Engineer: The target is ribosome hibernation promoting factor from Aeoliella, and the site is a face of its beta sheet with nearby loops. The binder is a nanobody, numbered sequentially along its chain.

Target: MQVRVSTRHGHLSEASKEKITKKVEKLRRLFDRLNDIQVVVDLKDEHNPIVEVQASAEKAKDFVASEKSTEMMAALDLVLDKLEKQLRRYKEKVVERHRDRDREGRQAESEYTADEEE

Starting binder: QVQLVETGGGLVQPGGSLRLSCTASGFTFSHHHMTWYRQAPGKQRELVAVISPIIGVANYTDSVRGRFTISRDNTKNMVYLQMNSLKPEDTAVYYCNVEGSGSWGQGTQVTVSS

Modelled complex:
Amino acid sequence: MQVRVSTRHGHLSEASKEKITKKVEKLRRLFDRLNDIQVVVDLKDEHNPIVEVQASAEKAKDFVASEKSTEMMAALDLVLDKLEKQLRRYKEKVVERHRDRDREGRQAESEYTADEEE
Amino acid sequence: QVQLVETGGGLVQPGGSLRLSCTASGFTFSHHHMTWYRQAPGKQRELVAVISPIIGVANYTDSVRGRFTISRDNTKNMVYLQMNSLKPEDTAVYYCNVEGSGSWGQGTQVTVSS
Repeated sequence: MQVRVSTRHGHLSEASKEKITKKVEKLRRLFDRLNDIQVVVDLKDEHNPIVEVQASAEKAKDFVASEKSTEMMAALDLVLDKLEKQLRRYKEKVVERHRDRDREGRQAESEYTADEEE
Repeated sequence: QVQLVETGGGLVQPGGSLRLSCTASGFTFSHHHMTWYRQAPGKQRELVAVISPIIGVANYTDSVRGRFTISRDNTKNMVYLQMNSLKPEDTAVYYCNVEGSGSWGQGTQVTVSS
């Protein structure tokens, strides 16, 4: 599994990038077919960083979530919680292969409810 | 307050193409997922496409995958929907929306008819 960490409108130390990498590696326990994780931290507002994570797997859709917080690592935790929910839902649908309509409906709905908390 | 203005709809023959645009204001556009929905007469509003705010990862409902492309321009606060290979089943009013918002624009009518 390849993990890439980058920034927009700012800079992260190598220590911060390593900390992010270690935290996102835990997603492999939830879905071992993950082959690529991209993390982008947007620092346009230094006081409210936004973290977005894209997780990719072979023969699966891309999983994506984003969150903002006053703390970068807190935003990352929120993103990982959203991705965990998406990965669990996807795994359930793969087990029930003859329910493709239900998987499509749940996938679309989950992306809309990703930010249901205000 | 959130304002969403959809344009670019019209009448087109099956197999044709249209490009929808959405101008958004009243929120920090670059921080939010943007979506396209559609609503056919007598049906509930349904998801068409969503695009993530930073990386620009797109996801689509299966009925449009491979035919429609969502994109965004964070410098202009715009989101787009390129619709190719249009079918009569795509006939609907199309709306853009921002995640977590209860605000809707007037939409733009797309009619696919021979």

Analyst: All structures and outcomes here are computed predictions, and real binding may differ.

Engineer: Might the binder substitutions P53I+G56V be expected to weaken binding?

Analyst: Yes, greatly. In CDR2, P53 rests on target S66 and G56 grazes target E52. The variant has no reliable pose, perhaps because the loop's shape needs proline or glycine.

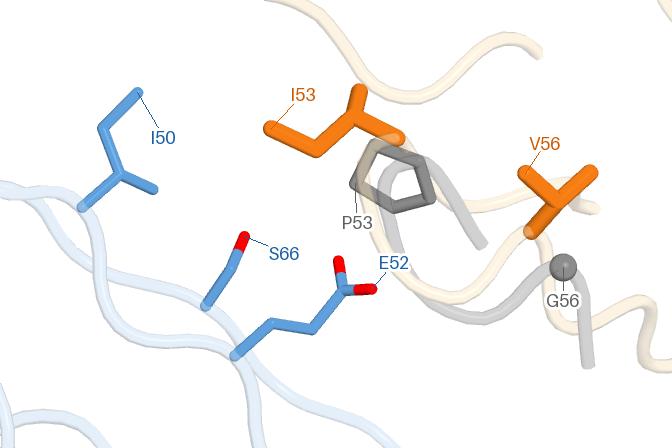
P53I+G56V near target I50, E52 and S66, with old side chains gray, new ones orange and target residues blue. Dashes in these pictures mark polar contacts in a single prediction; the description keeps to bonds found in a majority of the models.

Engineer: Would I54L+I55N help or hurt?

Analyst: It should hurt badly. Both isoleucines cover target V40 and make backbone hydrogen bonds with target E52. Placement becomes uncertain, possibly because polar asparagine suits that patch poorly.

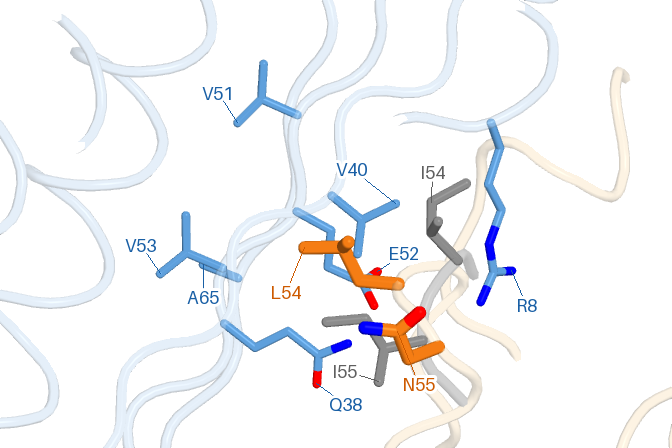
I54L+I55N overlaid on the earlier pose, near target R8, V40 and E52.

Engineer: Is I54H+E99H predicted to bind more tightly than the baseline?

Analyst: No, far more weakly, with no dependable pose. It removes a like charge near target D115 from CDR3, but also replaces I54, which nestles against target V40 and I50.

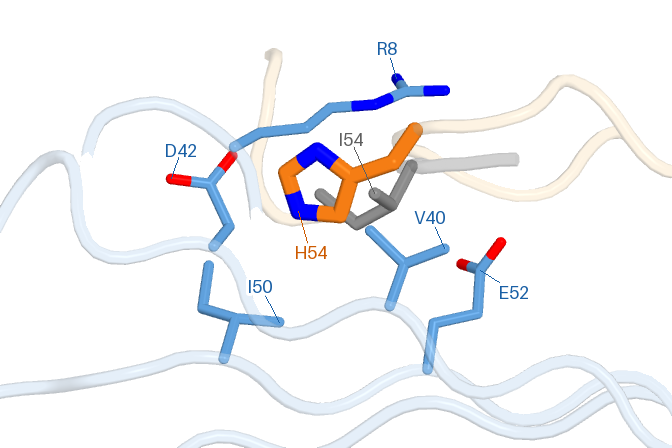
I54H overlaid on the earlier pose, near target V40 and I50.

Engineer: Might V50M+P53A+G56R bind more poorly?

Analyst: Yes, poorer binding is expected. V50 has no consistent partner, while P53 and G56 border target S66 and E52. The variant cannot be placed confidently, and no single substitution can be blamed.

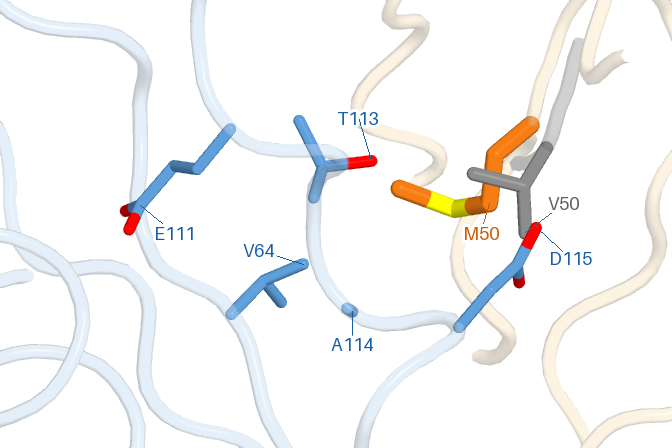
V50M near target V64, T113 and A114.

Engineer: Would H33L help or hurt?

Analyst: It is predicted to hurt. H33, in CDR1, only brushes target V64 and S66, so its contacts hardly explain why leucine leaves the pose unresolved.

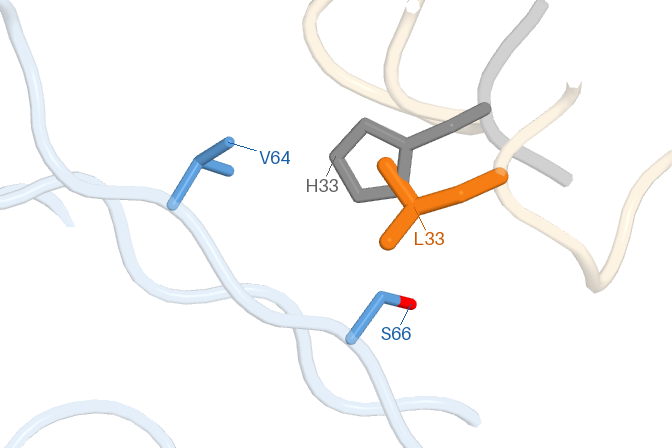
H33L near target V64 and S66.

Engineer: Does H33R+N59H+E99R tighten predicted binding?

Analyst: No, it weakens it greatly. H33 and N59 skim target V64, and E99 lies near target D115. Arginine could in principle complement that aspartate, but no credible complex emerges.

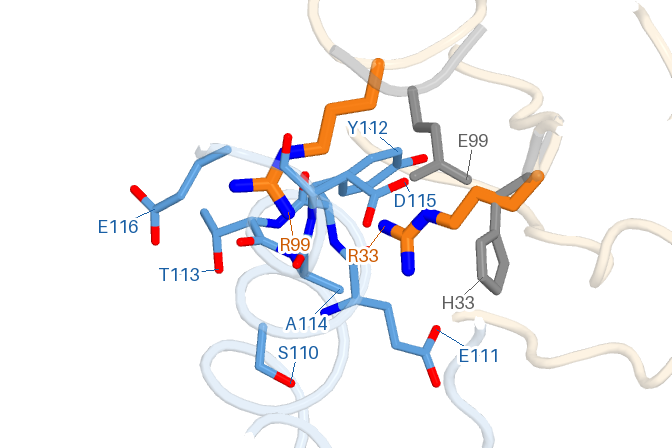
H33R+E99R overlaid on the earlier pose, near target Y112 and D115.

Engineer: Might H31I+I55N+G100K bind more poorly?

Analyst: Yes, far poorer binding is expected, with no settled pose. H31 lies against target I50, I55 covers target Q38 and V40, and G100 lacks a steady contact. I55N recurs in a losing round, though never alone.

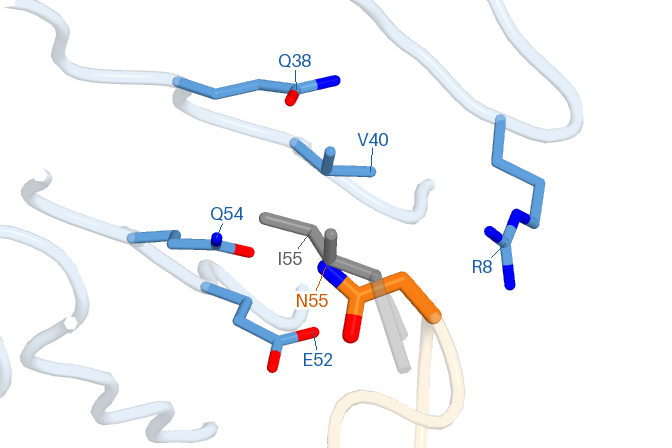
I55N near target Q38, V40 and E52.

Engineer: Would T28S+I55M+N59I help or hurt?

Analyst: It should help, and it becomes the baseline. M55 keeps the backbone bond to target E52 and reaches target V53 and Q54. I59 presses on target V64, which asparagine only skimmed, while position 28 stays out of contact.

The pose shifts: H33 gains a hydrogen bond to target S66, E99 forms a salt bridge with target K82, and framework L47 leaves target Y112. Better nonpolar coverage of the sheet is a plausible cause, but the substitutions share the credit.

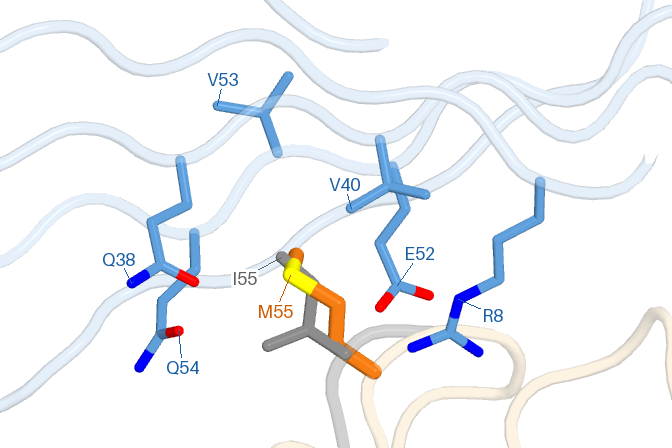
I55M near target V40, E52, V53 and Q54.

Engineer: Is S52L+G56S+I59L predicted to bind more tightly than this baseline?

Analyst: No, far more weakly, and its placement is uncertain. S52 hydrogen-bonds to target E52, which a leucine side chain cannot do. The neighboring glycine and the I59 contact with target V64 change too.

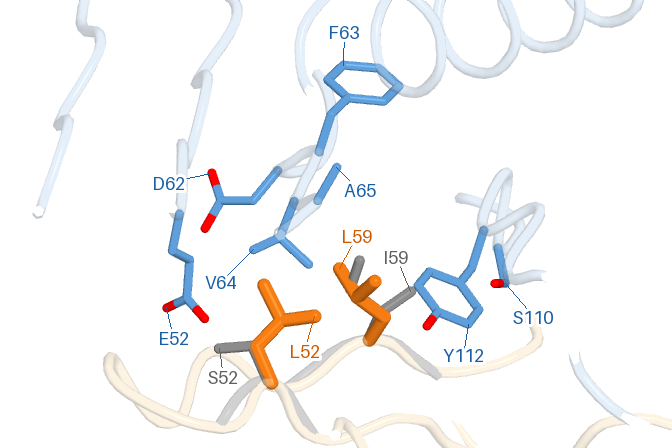
S52L+I59L overlaid on the earlier pose, near target E52 and V64.

Engineer: Might I54K+I59E bind more poorly?

Analyst: Yes, much poorer binding is expected, without a reliable pose. The isoleucines cover target V40, I50 and V64, and burying charges against those nonpolar groups is probably costly.

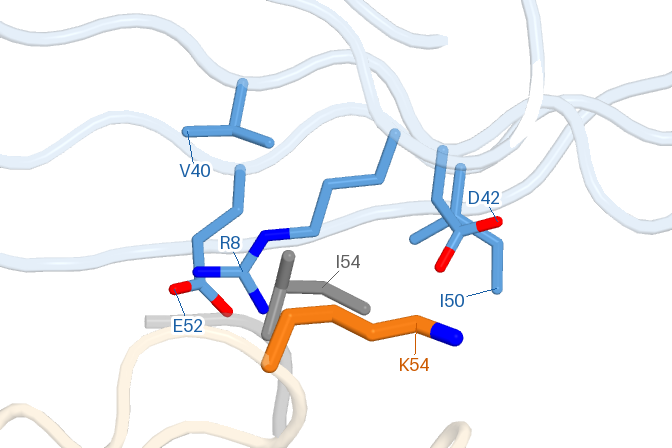
I54K overlaid on the earlier pose, near target V40, D42 and I50.

Engineer: Would H31Y+H33P+I59N help or hurt?

Analyst: It should hurt badly. In a shifted pose, Y31 adds contact with target K44, and N59 trades target V64 for target Y112 and a bond to the backbone of target D62. P33 loses histidine's bonds to target S66. The losses apparently outweigh the gains.

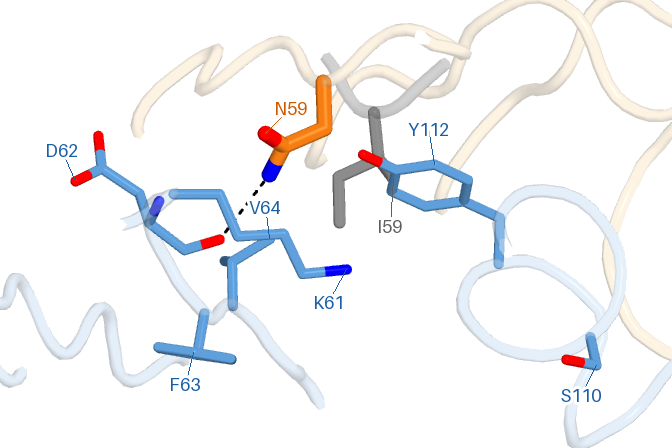
I59N near target D62, V64 and Y112.

Engineer: Does P53I+I54P+G100M tighten predicted binding?

Analyst: No, it weakens it sharply, leaving no clear pose. P53 and G100 touch little, but I54 makes backbone hydrogen bonds with target R8 and E52. Proline lacks an amide hydrogen and may disrupt that arrangement.

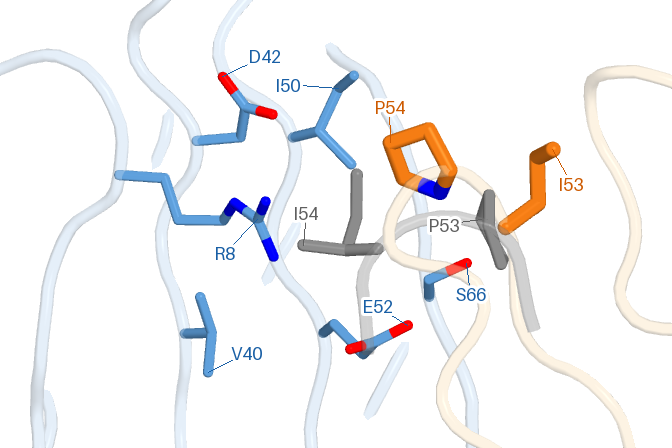
P53I+I54P near target R8, E52 and S66.

Engineer: Might I59Y+G100K bind more poorly?

Analyst: Yes, far poorer binding is expected, with uncertain placement. Tyrosine may be too bulky where I59 meets target V64, though lysine could also disturb CDR3.

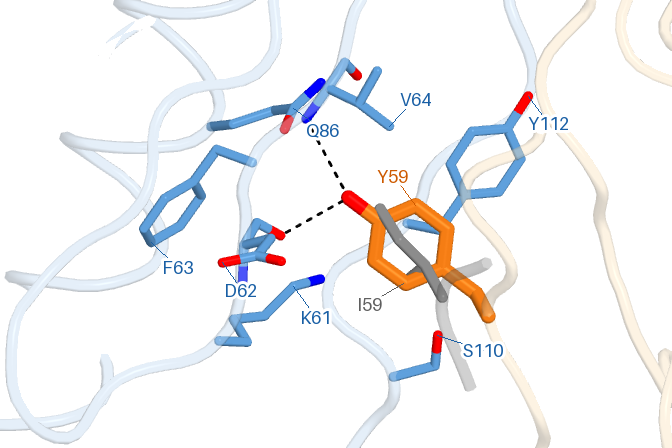
I59Y near target D62, F63 and V64.

Engineer: Would H31S+G56D+V57Y help or hurt?

Analyst: It is predicted to hurt greatly, with no convincing complex. H31 touches target I50, and V57 fits against target Q54 and V64. Tyrosine might crowd that spot, and D56 might repel target E52.

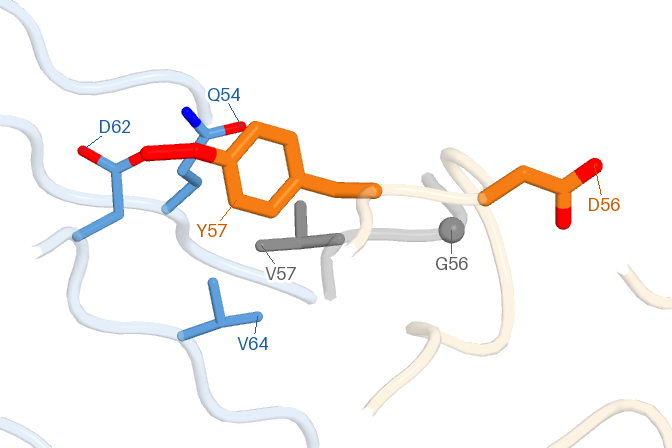
G56D+V57Y near target Q54, D62 and V64.

Engineer: Is F29S predicted to bind more tightly than the baseline?

Analyst: Yes, and it is carried forward. Neither phenylalanine nor serine at this CDR1 position steadily touches the target, so contacts don't explain the gain.

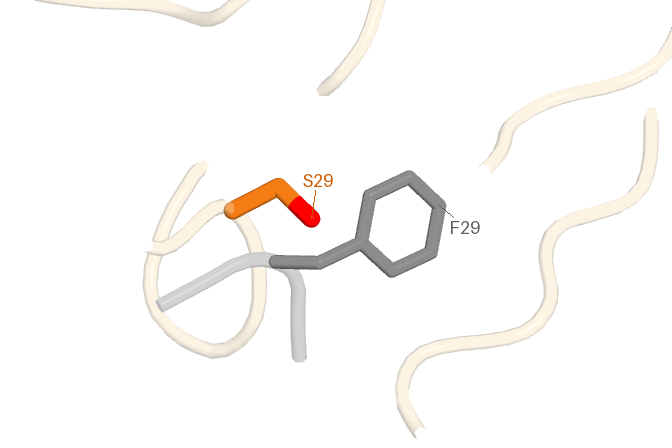
F29S, with no target residue close enough to draw.

Engineer: Might S52R bind more poorly?

Analyst: Yes, much poorer binding is expected. Serine bonds to target E52 while tucked against target V64, and arginine gives no trustworthy pose despite its complementary charge. Together with the S52L round, this suggests there is little room.

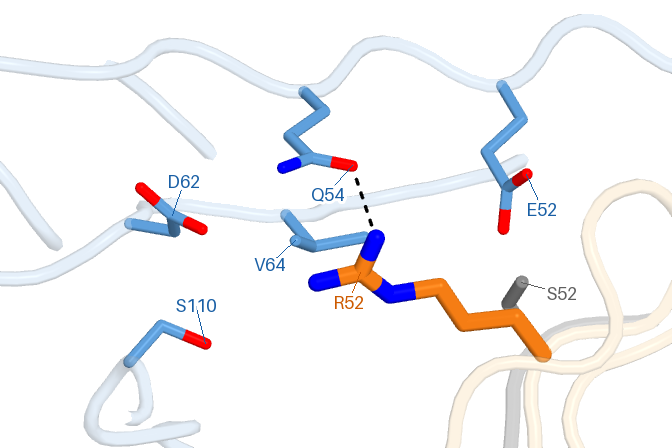
S52R near target E52, Q54 and V64.

Engineer: Would H33L+I54L help or hurt?

Analyst: It should help greatly, and it becomes the baseline. L33 gives up the hydrogen bond to target S66 but stays against target Y112. L54 no longer packs against target R8, yet keeps its backbone bonds and other contacts. P53 now meets target E52, I59 reaches target D62, and binder R65 is no longer near the like-charged target K61.

H33L lost alone, and I54L lost alongside I55N, both on the starting design. Their effects seem to depend on context, and neither can take sole credit.

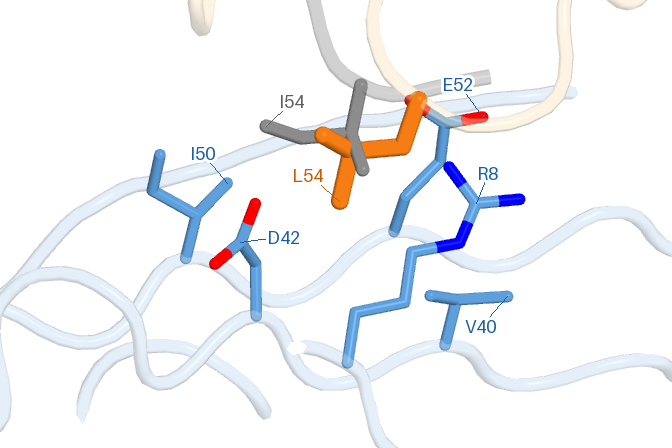
I54L near target R8, V40, I50 and E52.

Engineer: Does V50L+P53E+G102E tighten predicted binding?

Analyst: No, it weakens it greatly. The pose shifts, positions 47 and 50 lose target Y112, and S52 leaves target V64. E53 makes a backbone bond with target E52 but may also repel it, while E102 loses glycine's faint contact with target A114 and D115.

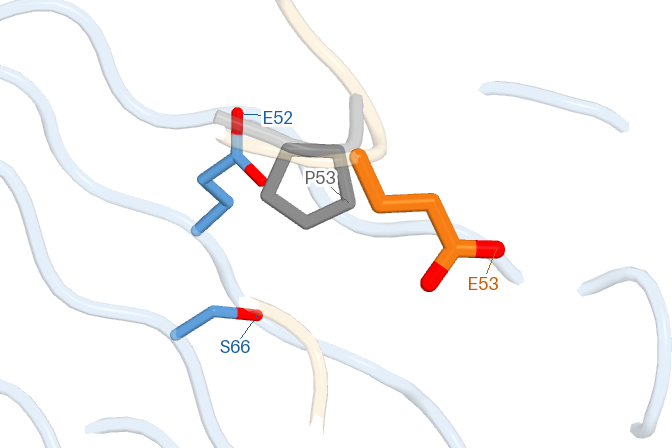
P53E near target E52 and S66.

Engineer: Which design is best overall?

Analyst: The one with T28S+F29S+H33L+I54L+I55M+N59I, predicted to bind far better than the start, with a confidently modelled interface.

Final binder: QVQLVETGGGLVQPGGSLRLSCTASGFSSSHHLMTWYRQAPGKQRELVAVISPLMGVAIYTDSVRGRFTISRDNTKNMVYLQMNSLKPEDTAVYYCNVEGSGSWGQGTQVTVSS

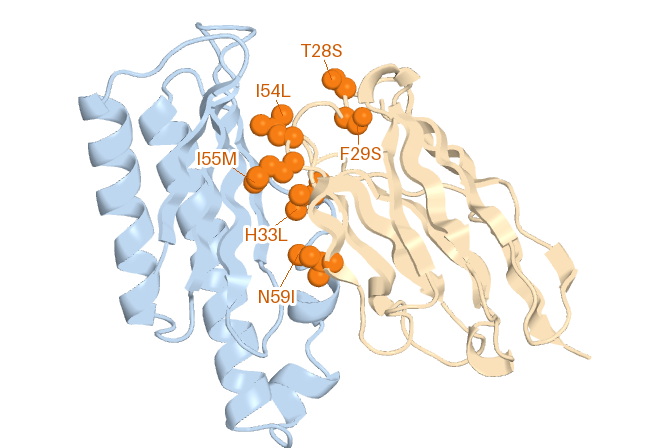
The final complex, with the target pale blue, the binder pale orange and side chains changed from the start as orange spheres.

Engineer: What does this target want from a binder?

Analyst: The predictions favor a largely nonpolar CDR2 across the sheet, anchored to target E52 by a small S52 and backbone bonds at 54 and 55. Leucine at 54 covers target V40 and I50, methionine at 55 reaches target Q54, and branched V57 and I59 cover target V64.

Around that core, H31 meets target I50 and K68, while nonpolar L33, L47 and V50 gather on target Y112. Y37 bonds to the backbone of target T113, and acidic E99 pairs with target K82.

The predictions disfavor bulk at 52, charge or proline at 54, asparagine at 55, tyrosine at 57 or 59, and replacing P53 or G56. Of these, only S52R appears alone, so the other warnings are less certain.